# Shaping a nanobody against the toxin RelE

The target is the addiction module toxin RelE from the Parcubacteria group, or possibly one domain of it: MPTLEKLLFKFNKEDRKILEYLISRIASPNWQSLNIKKLKGYQDIFRLRKGKIRIIFIKIGKNIRIINIERRKENTYNL

The starting binder is a nanobody (VHH), numbered sequentially rather than by an antibody convention: QVQLVESGGGLVQAGGSLRLSCAASGSIVYIDRMGWYRQAPGKERELVAAISSSGSTNYADSVKGRFTISRDNAKNTVYLQMNSLKPEDTAVYYCNFFPKVVDGNTLRPREYWGKGTPVTVSS

Folding the sequences together gives this model.
């Protein structure tokens, strides 16, 4: 499993600030106003969506395990 | 690594005031609970005051109405305003944080203690 540092490495400075904020919100007890949904088939796996950003994480008791961080890719146009 | 730095202790006459500060530094994602404990010679360490991330407070009965806990989340700092000090308040005061810190890919709650700041209240 990649570390959080490795997961963040592929993002630029502006995106890292947004991600750090979102990760702090995931770590807090209050997820109000966040677009978080449980993934089907897993009770402890969640997805946060914010714009083009997706964060997949697991909540086990008070622990939060960050599984993946994605940015939606732009479509390739047929020229 | 997380480190806690306390300040503001010292010697004060009864009826006086002191303000303690404790700042956390290091790889901190989120701090849930911040608090102050104290330990007088020959006694066990006891809770003085605690404050949650939502701002809810809890005080020992012996300090209610005299002490006020507050926090500055931008600075990861907790404060204890101590008014109307009594000789019975003499102790080493310790800050206590319960942050979630990065451990690999896991945000894990972990307890940290300051080294303590002595407070002496003279008659």
């Amino acid at each position: 499993m990649p570390t959080l540092e490795k997961l963040l490495f592929k993002f630029n400075k502006e995106d890292r600030k947004i991600l750090e904020y979102l990760i702090s919100r995931i770590a807090s007890p209050n997820w109000q106003s966040l677009n978080i949904k449980k993934l089907k088939g897993y009770q402890d796996i969640f997805r946060l969506r914010k714009g083009k950003i997706r964060i997949i994480f697991i909540k086990i008791g008070k622990n939060i395990r960050i599984i993946n961080i994605e940015r939606r890719k732009e479509n390739t146009y047929n020229l | 690594q997380v480190q806690l730095v306390e300040s503001g202790g010292g010697l004060v006459q009864a009826g006086g005031s002191l303000r303690l500060s404790c700042a956390a530094s290091g790889s901190i994602v989120y701090i849930d609970r911040m608090g102050w404990y104290r330990q007088a010679p020959g006694k066990e360490r006891e809770l003085v005051a605690a404050i949650s991330s939502s701002g809810s407070t809890n005080y020992a009965d012996s300090v209610k109405g005299r002490f006020t806990i507050s926090r500055d989340n931008a600075k990861n700092t907790v404060y204890l305003q101590m008014n109307s000090l009594k000789p019975e308040d003499t102790a080493v005061y310790y800050c206590n944080f319960f942050p979630k810190v990065v451990d690999g890919n896991t945000l894990r709650p972990r307890e940290y203690w300051g080294k303590g700041t002595p407070v002496t209240v003279s008659s």

The site on the target includes the helical residues Leu4, Ile23 and Ser24, a strand running from Asn63 to Ile66, and loop residues, among them Thr3, Ala27, Ser28, Pro29 and Lys62.

The nanobody meets it with two loops. In CDR1, Val29 rests on target Ile23 and Ser24, while Tyr30 covers target Ala27, Ser28 and Pro29. In CDR3, Asn105 and Leu107 pair their backbones with target Ile66 and Ile64, and Gly104 does the same with target Leu4. The binder's Lys100 hydrogen-bonds to the backbone of target Ala27 and Lys62, and its Val102, Thr106 and Pro109 lie against target Leu4, Asn63 and Lys62, respectively.

All structures and binding effects described here come from computation, not laboratory measurement. Each mutant carries one or more swaps in the binder and is compared with the current lead, the best design up to that point.

## 1. R108F

The R108F variant shows poorer predicted binding. Arg108 in CDR3 only grazes target Asn63, and phenylalanine does the same. The losses appear next door, where the binder's Thr106 leaves target Asn63 and Leu107 leaves target Ile23. Replacing a flexible, charged side chain with an aromatic ring may shift this stretch of the loop. The starting design remains the lead.

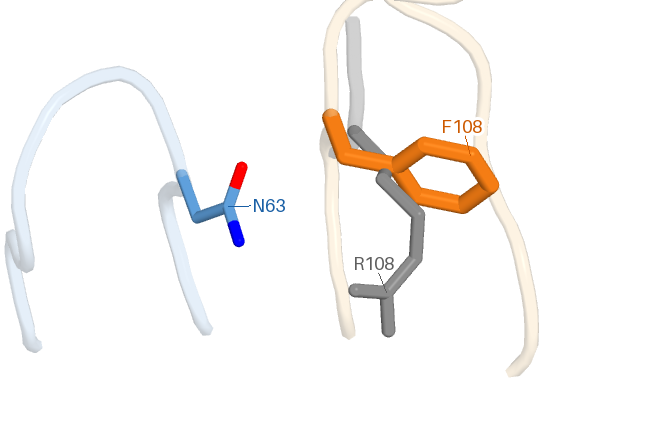
R108F beside target Asn63, with the old side chain in gray, the new one in orange and target residues in blue. These views use one predicted model apiece and draw its polar contacts as dashes; the text counts only contacts that most of the models share.

## 2. P99V

As a result of P99V, predicted affinity increases. Neither proline nor valine makes steady contact with the target from this CDR3 position. Elsewhere, the binder's Leu107 gains packing against target Ala27, while Lys100 gives up its hydrogen bond to the backbone of target Lys62. Proline restricts backbone geometry, so its removal plausibly lets the loop settle differently. This mutant becomes the current lead.

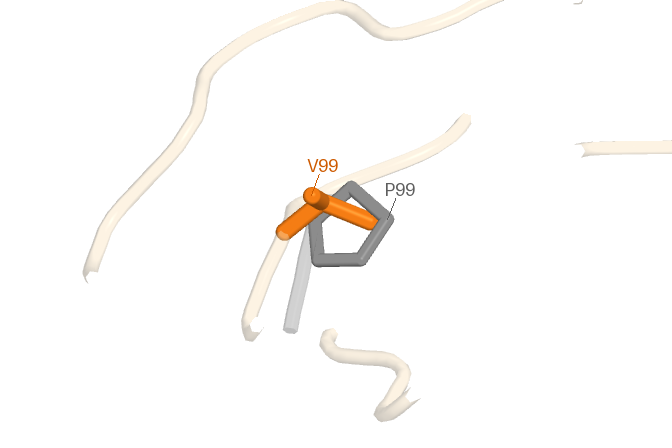
P99V, with no target residue near enough to be drawn.

## 3. K100Y

The K100Y mutation severely compromises predicted affinity for the target. In the lead, Lys100 lies against target Ala27 and hydrogen-bonds to its backbone. With tyrosine there, no reliable complex emerges, so there are no new contacts to examine. The stiffer, wider side chain may not fit among its present neighbors. Lysine stays.

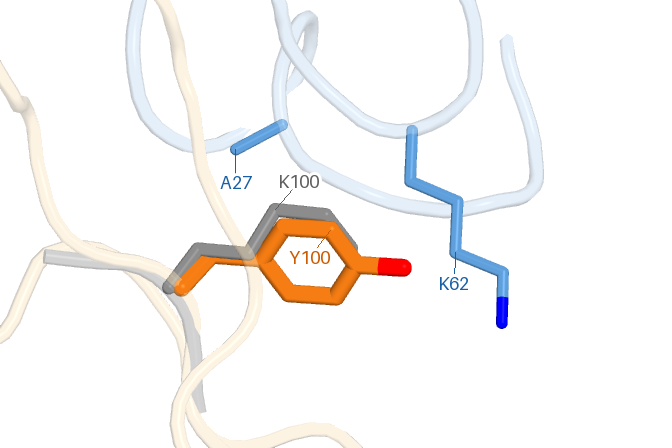
K100Y overlaid on the lead's pose, near target Ala27 and Lys62.

## 4. Y30S

The Y30S variant shows far poorer binding in the model, which cannot place it on the target with confidence. The ring of Tyr30 spreads over target Ala27, Ser28 and Pro29, and aromatic rings are good partners for proline. Serine is too small to cover that patch, and in this setting nothing appears to make up the loss. The swap is dropped.

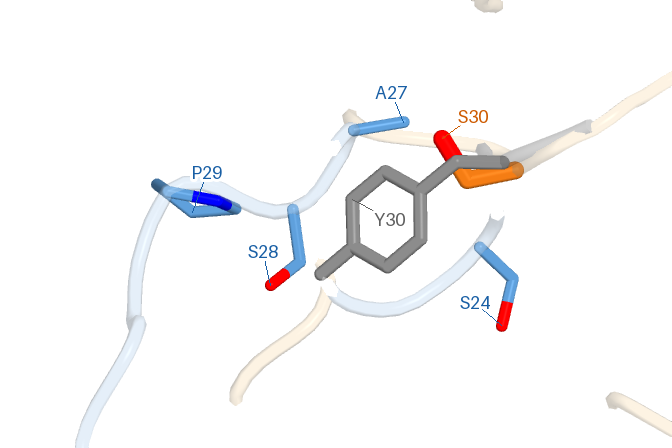
Y30S superimposed on the lead's pose, with target Ser24, Ala27, Ser28 and Pro29.

## 5. Y30E

With Y30E, computed affinity falls sharply, and the binding arrangement becomes uncertain. Glutamate reaches farther than serine, but the three target residues under Tyr30 offer no positive charge to pair with it. Giving up the ring while shielding a carboxylate from water would probably be costly. The lead is unchanged.

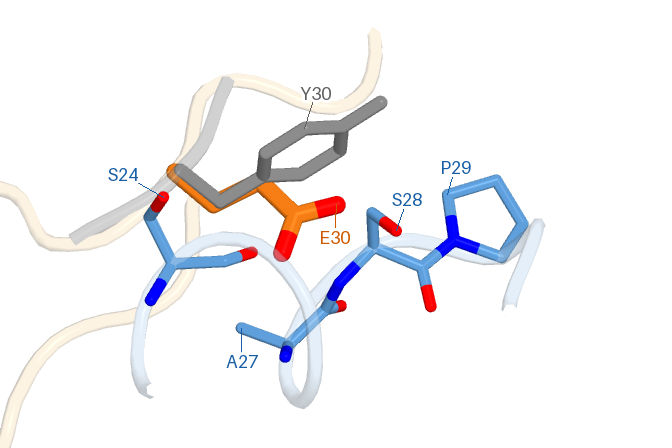
Y30E placed in the lead's pose, facing target Ser24 and Ala27 to Pro29.

## 6. Y30R

The Y30R mutation is predicted to weaken affinity greatly, again leaving no dependable pose. Arginine has length and a flat end group, yet it evidently does not replace the tyrosine ring on target Ala27 to Pro29. Since both charges fare badly, the sign of the charge is unlikely to be the main issue. Tyr30 is retained.

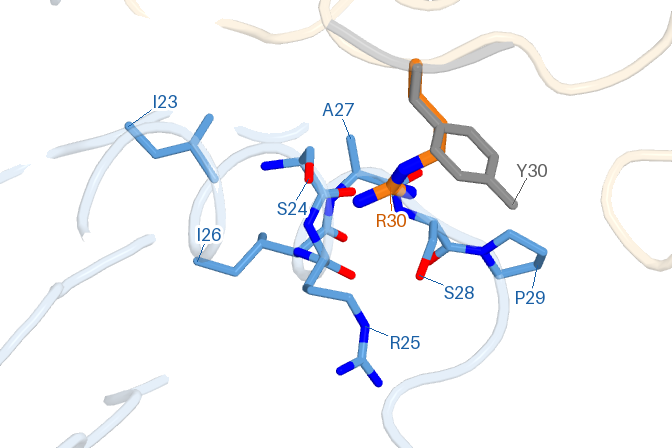
Y30R overlaid on the lead's pose, alongside target Ile23 to Pro29.

## 7. Y30F/L107T/R108Y

The Y30F/L107T/R108Y variant shows much poorer predicted binding and has no well-defined place on the target. Phenylalanine keeps the ring at position 30 but lacks the hydroxyl. Threonine shortens the side chain that Leu107 lays against target Ile23, Ala27 and Ile64, and tyrosine adds a ring near target Asn63. Lost hydrophobic packing at 107 is a reasonable suspect, but the three effects cannot be separated. None of the swaps is kept.

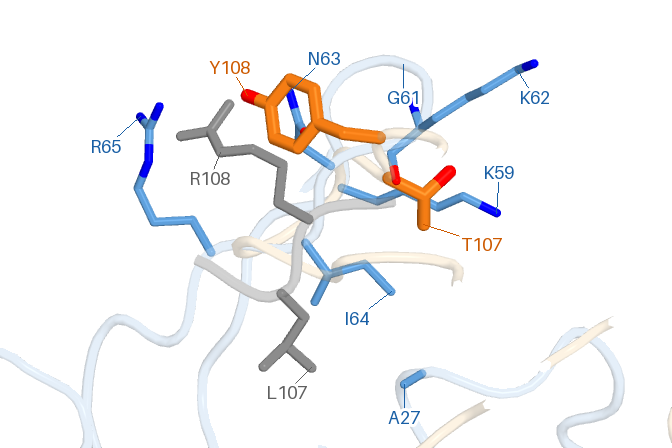
L107T and R108Y set in the lead's pose, near target Ala27 and Lys62 to Arg65.

## 8. L107Y

As a result of L107Y, expected affinity drops steeply, and the model finds no convincing complex. Leu107 does two jobs in the lead: its backbone pairs with target Ile64, and its side chain nestles among target Ile23, Ala27 and Ile64. A long ring with a polar tip probably suits this nonpolar recess poorly and could pull the backbones apart. Leucine stays.

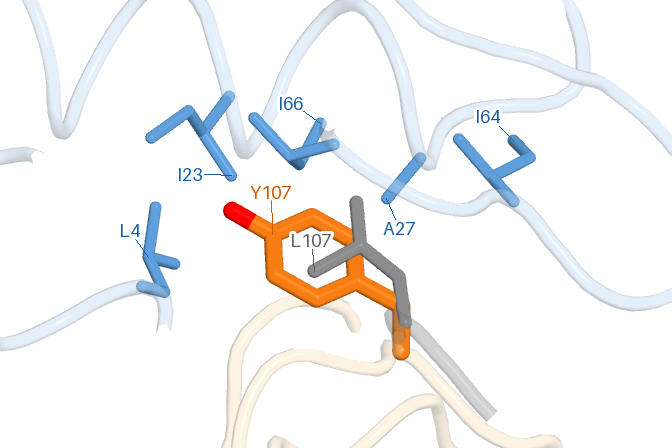
L107Y superimposed on the lead's pose, among target Leu4, Ile23, Ala27, Ile64 and Ile66.

## 9. N105H

The N105H mutation heavily compromises modelled affinity, and the resulting pose is too uncertain to interpret. Asn105 packs against target Thr3 and Arg65. It also holds the backbone of target Ile66 through both its own backbone and its side chain. Histidine presents its polar atoms in a different geometry and may be unable to reproduce the side-chain bond. The lead stands.

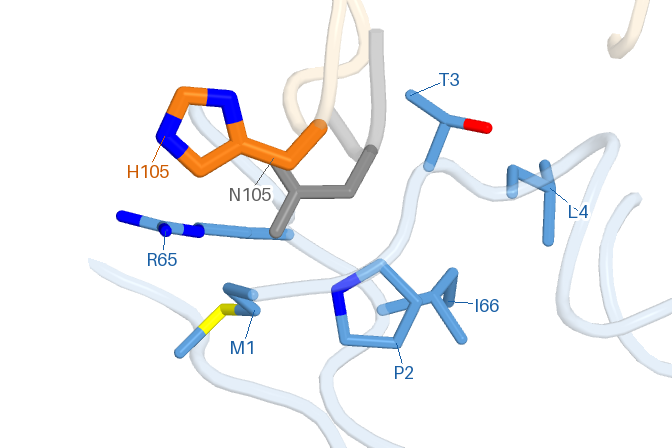
N105H beside target Met1 to Leu4, Arg65 and Ile66.

## 10. G104I

The G104I variant shows far weaker binding in the prediction, with no trustworthy placement on the target. Gly104 makes a backbone hydrogen bond with target Leu4, which requires the two chains to approach closely. Isoleucine is bulky and branches right beside the backbone, so it could crowd that approach or resist the bend of the loop. It is not carried forward.

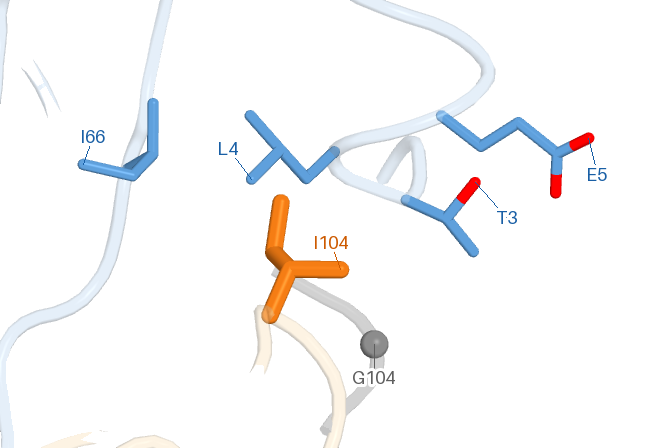
G104I overlaid on the lead's pose, near target Thr3, Leu4, Glu5 and Ile66.

## 11. N105W

As a result of N105W, predicted affinity decreases. Tryptophan keeps the backbone pairing with target Ile66 and the packing on Thr3 and Arg65, and adds packing against target Leu4, Leu7 and Ile66. However, the side-chain hydrogen bond to Ile66 disappears. In CDR1, Val29 trades its packing on target Ser24 for a backbone hydrogen bond to that residue.

The wider contact apparently does not repay the loss of asparagine's polar fit, though it may explain why tryptophan fares less badly than histidine. Asn105 remains in the lead.

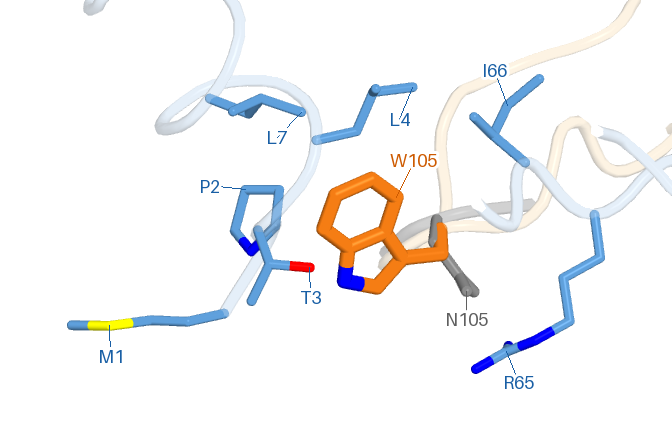
N105W with target Thr3, Leu4, Leu7, Arg65 and Ile66.

## 12. Y30L

The Y30L mutation is expected to cut affinity drastically, and it yields no credible pose. Leucine is nonpolar, but it lacks the flat face that Tyr30 presents to target Ala27, Ser28 and Pro29. Hydrophobic character alone seems insufficient on this patch. The swap is discarded.

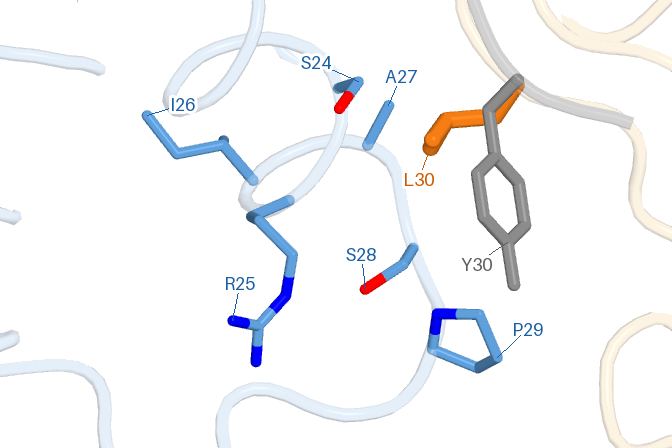
Y30L placed in the lead's pose, alongside target Ser24 to Pro29.

## 13. Y30N

The Y30N variant shows much poorer computed binding, and its position on the target is unresolved. Asparagine offers hydrogen bonds but little surface to replace the ring over target Ala27 to Pro29. Small, charged, aliphatic and amide side chains have now all fared badly as lone replacements, suggesting that this lead depends on the ring's packing. Tyr30 stays.

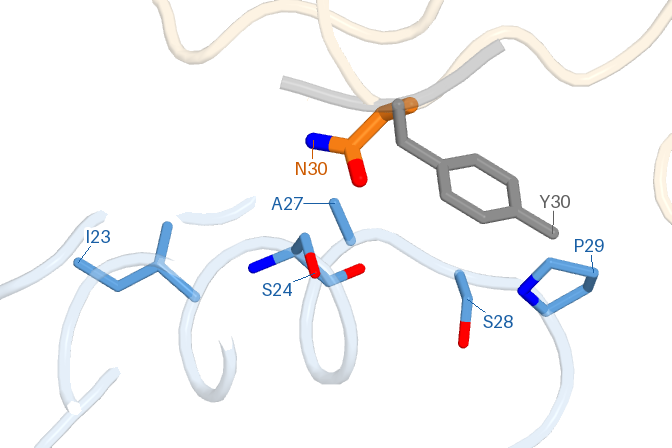
Y30N superimposed on the lead's pose, with target Ile23, Ser24 and Ala27 to Pro29.

## 14. Y30S/D32L/K100Y

As a result of Y30S/D32L/K100Y, predicted affinity increases, even though Y30S and K100Y are each very damaging alone. Ser30 now sits against target Ser24 and hydrogen-bonds to the backbone of Ala27. Leu32, replacing a CDR1 aspartate with no steady contact, brushes target Ala27, Ser28 and Pro29, the patch that Tyr30 vacates. Tyr100 packs against target Ala27, Lys62 and Ile64 and hydrogen-bonds to the backbone of Lys62. The binder's Leu107 loses its contact with target Ala27.

One reading is that the side chains redistribute their work: serine takes over the hydrogen bond that Lys100 made to target Ala27, while the new tyrosine and leucine supply packing. D32L is not tried alone, so no single swap can take the credit. All three enter the new lead.

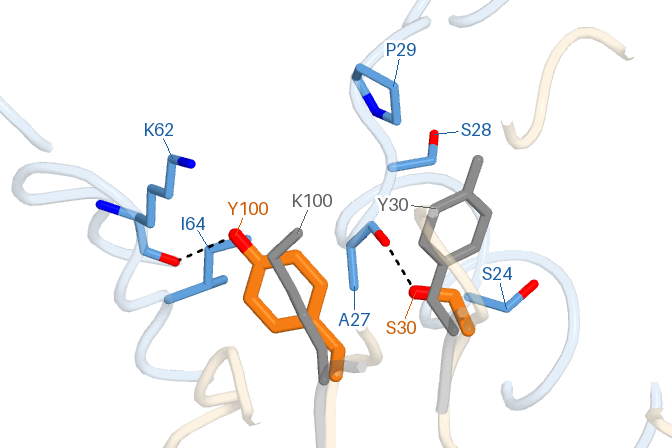
K100Y and Y30S with target Ser24, Ala27, Ser28, Pro29, Lys62 and Ile64.

## 15. S30Q/G104R/R108E

The S30Q/G104R/R108E combination badly compromises predicted affinity and leaves no reliable complex. Glutamine lengthens a side chain that, as serine, fits close to target Ser24 and Ala27. Arginine adds bulk and charge where Gly104 meets target Leu4, and glutamate reverses the charge near target Asn63. Any of these could contribute, and the result does not distinguish them. The current lead is kept.

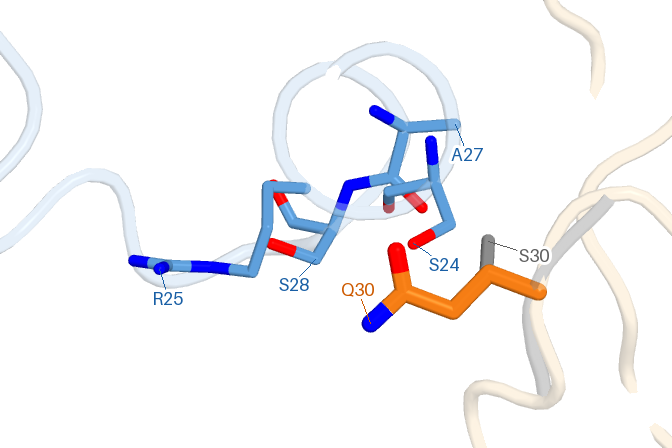
S30Q overlaid on the lead's pose, near target Ser24, Arg25, Ala27 and Ser28.

## 16. G104S

The G104S variant shows essentially unchanged predicted binding. Serine preserves the backbone hydrogen bond that glycine makes with target Leu4. Taken with G104I, this suggests that the position needs a small residue, though not strictly glycine. With no clear gain, the lead keeps Gly104.

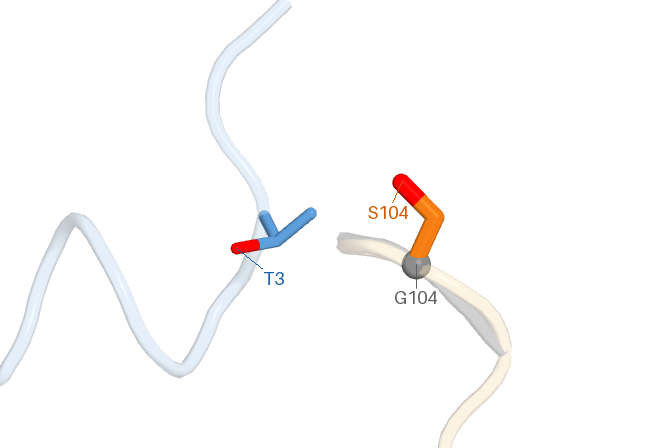
G104S next to target Thr3.

## 17. F98S

As a result of F98S, modelled affinity rises. Phe98 in CDR3 makes only glancing contact with target Lys62, and serine makes no steady contact at all, so the contacts do not explain the gain. Removing the ring might give the loop or nearby Tyr100 more room, but that is conjecture. This mutant becomes the current lead.

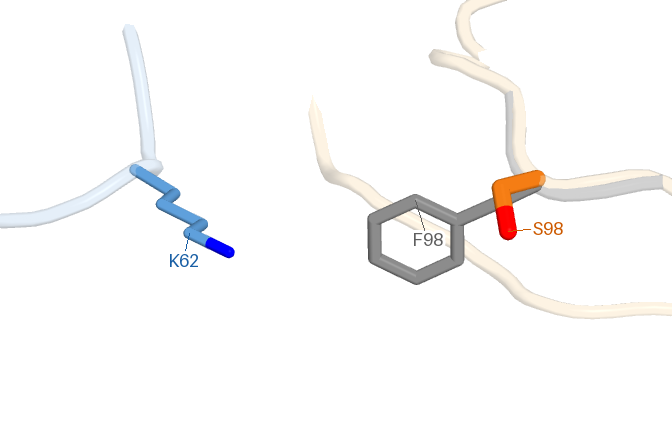
F98S near target Lys62.

## 18. L107I

The L107I mutation lowers predicted affinity for the target. In the current lead, Leu107 packs against target Ile23, Ile64 and Ile66. Isoleucine keeps the last two contacts and the backbone pairing with Ile64, but no longer reaches Ile23. Although the binder's Thr106 gains contact with target Asn63, Gly104 loses its hydrogen bond to target Leu4, and Asn105 slips off target Thr3 and Arg65.

The two side chains are isomers, so shape is the likely cause: branching closer to the backbone seems to disturb the neighboring loop. Leucine is retained.

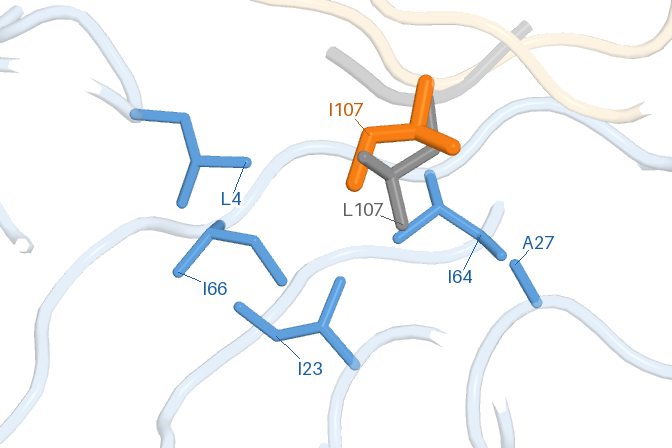
L107I among target Leu4, Ile23, Ala27, Ile64 and Ile66.

## 19. L107S

The L107S variant shows far poorer predicted binding, and no confident placement is found. Serine could in principle still pair its backbone with target Ile64, but it cannot fill the space among target Ile23, Ile64 and Ile66. That pairing probably needs the support of a well-fitted nonpolar side chain. The lead is unchanged.

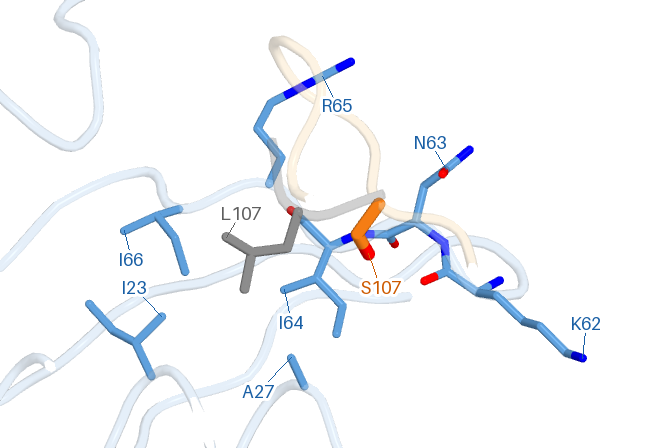
L107S set in the lead's pose, with target Ile23, Ala27 and Lys62 to Ile66.

## The final design

The best design is mutant 17, which carries Y30S/D32L/F98S/P99V/K100Y: QVQLVESGGGLVQAGGSLRLSCAASGSIVSILRMGWYRQAPGKERELVAAISSSGSTNYADSVKGRFTISRDNAKNTVYLQMNSLKPEDTAVYYCNFSVYVVDGNTLRPREYWGKGTPVTVSS

Its predicted binding is far better than that of the starting nanobody, and its interface is modelled with moderate confidence.

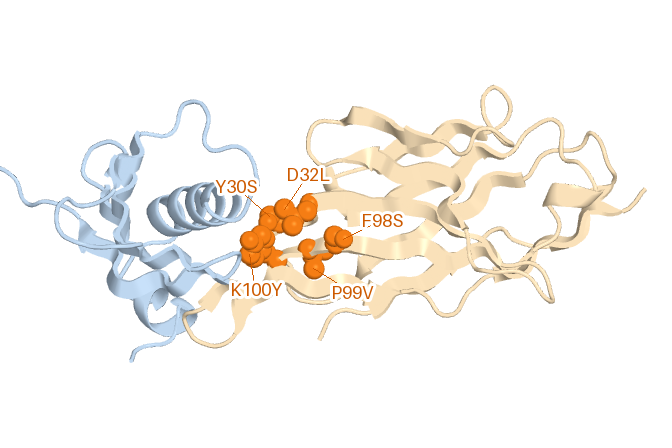
The whole final complex, with the target in pale blue, the binder in pale orange and the side chains that differ from the start as orange spheres.

## What this target wants from a binder

The predictions favor a CDR3 that pairs its backbone with target Leu4, Ile66 and Ile64 through binder positions 104, 105 and 107. Position 104 does best with a small residue, glycine or serine. Asparagine is preferred at 105 over the larger histidine and tryptophan. Position 107 calls for leucine against target Ile23, Ile64 and Ile66, and even its isomer falls short. Val102 and Pro109 flank this segment on target Leu4 and Lys62, and Val29 rests on target Ile23 and Ser24, though none of these three is varied.

Around target Ala27, the predictions favor aromatic packing together with a hydrogen bond to the target backbone. Tyr30 with Lys100 provides both, and the set of Ser30, Leu32 and Tyr100 does better. Behind the interface, serine at 98 and valine at 99 are favored despite making no steady contact with the target.

The changes to avoid, by these predictions, are bulk at 104, a polar or differently shaped side chain at 107, phenylalanine at 108, and replacing Tyr30 or installing Tyr100 in isolation.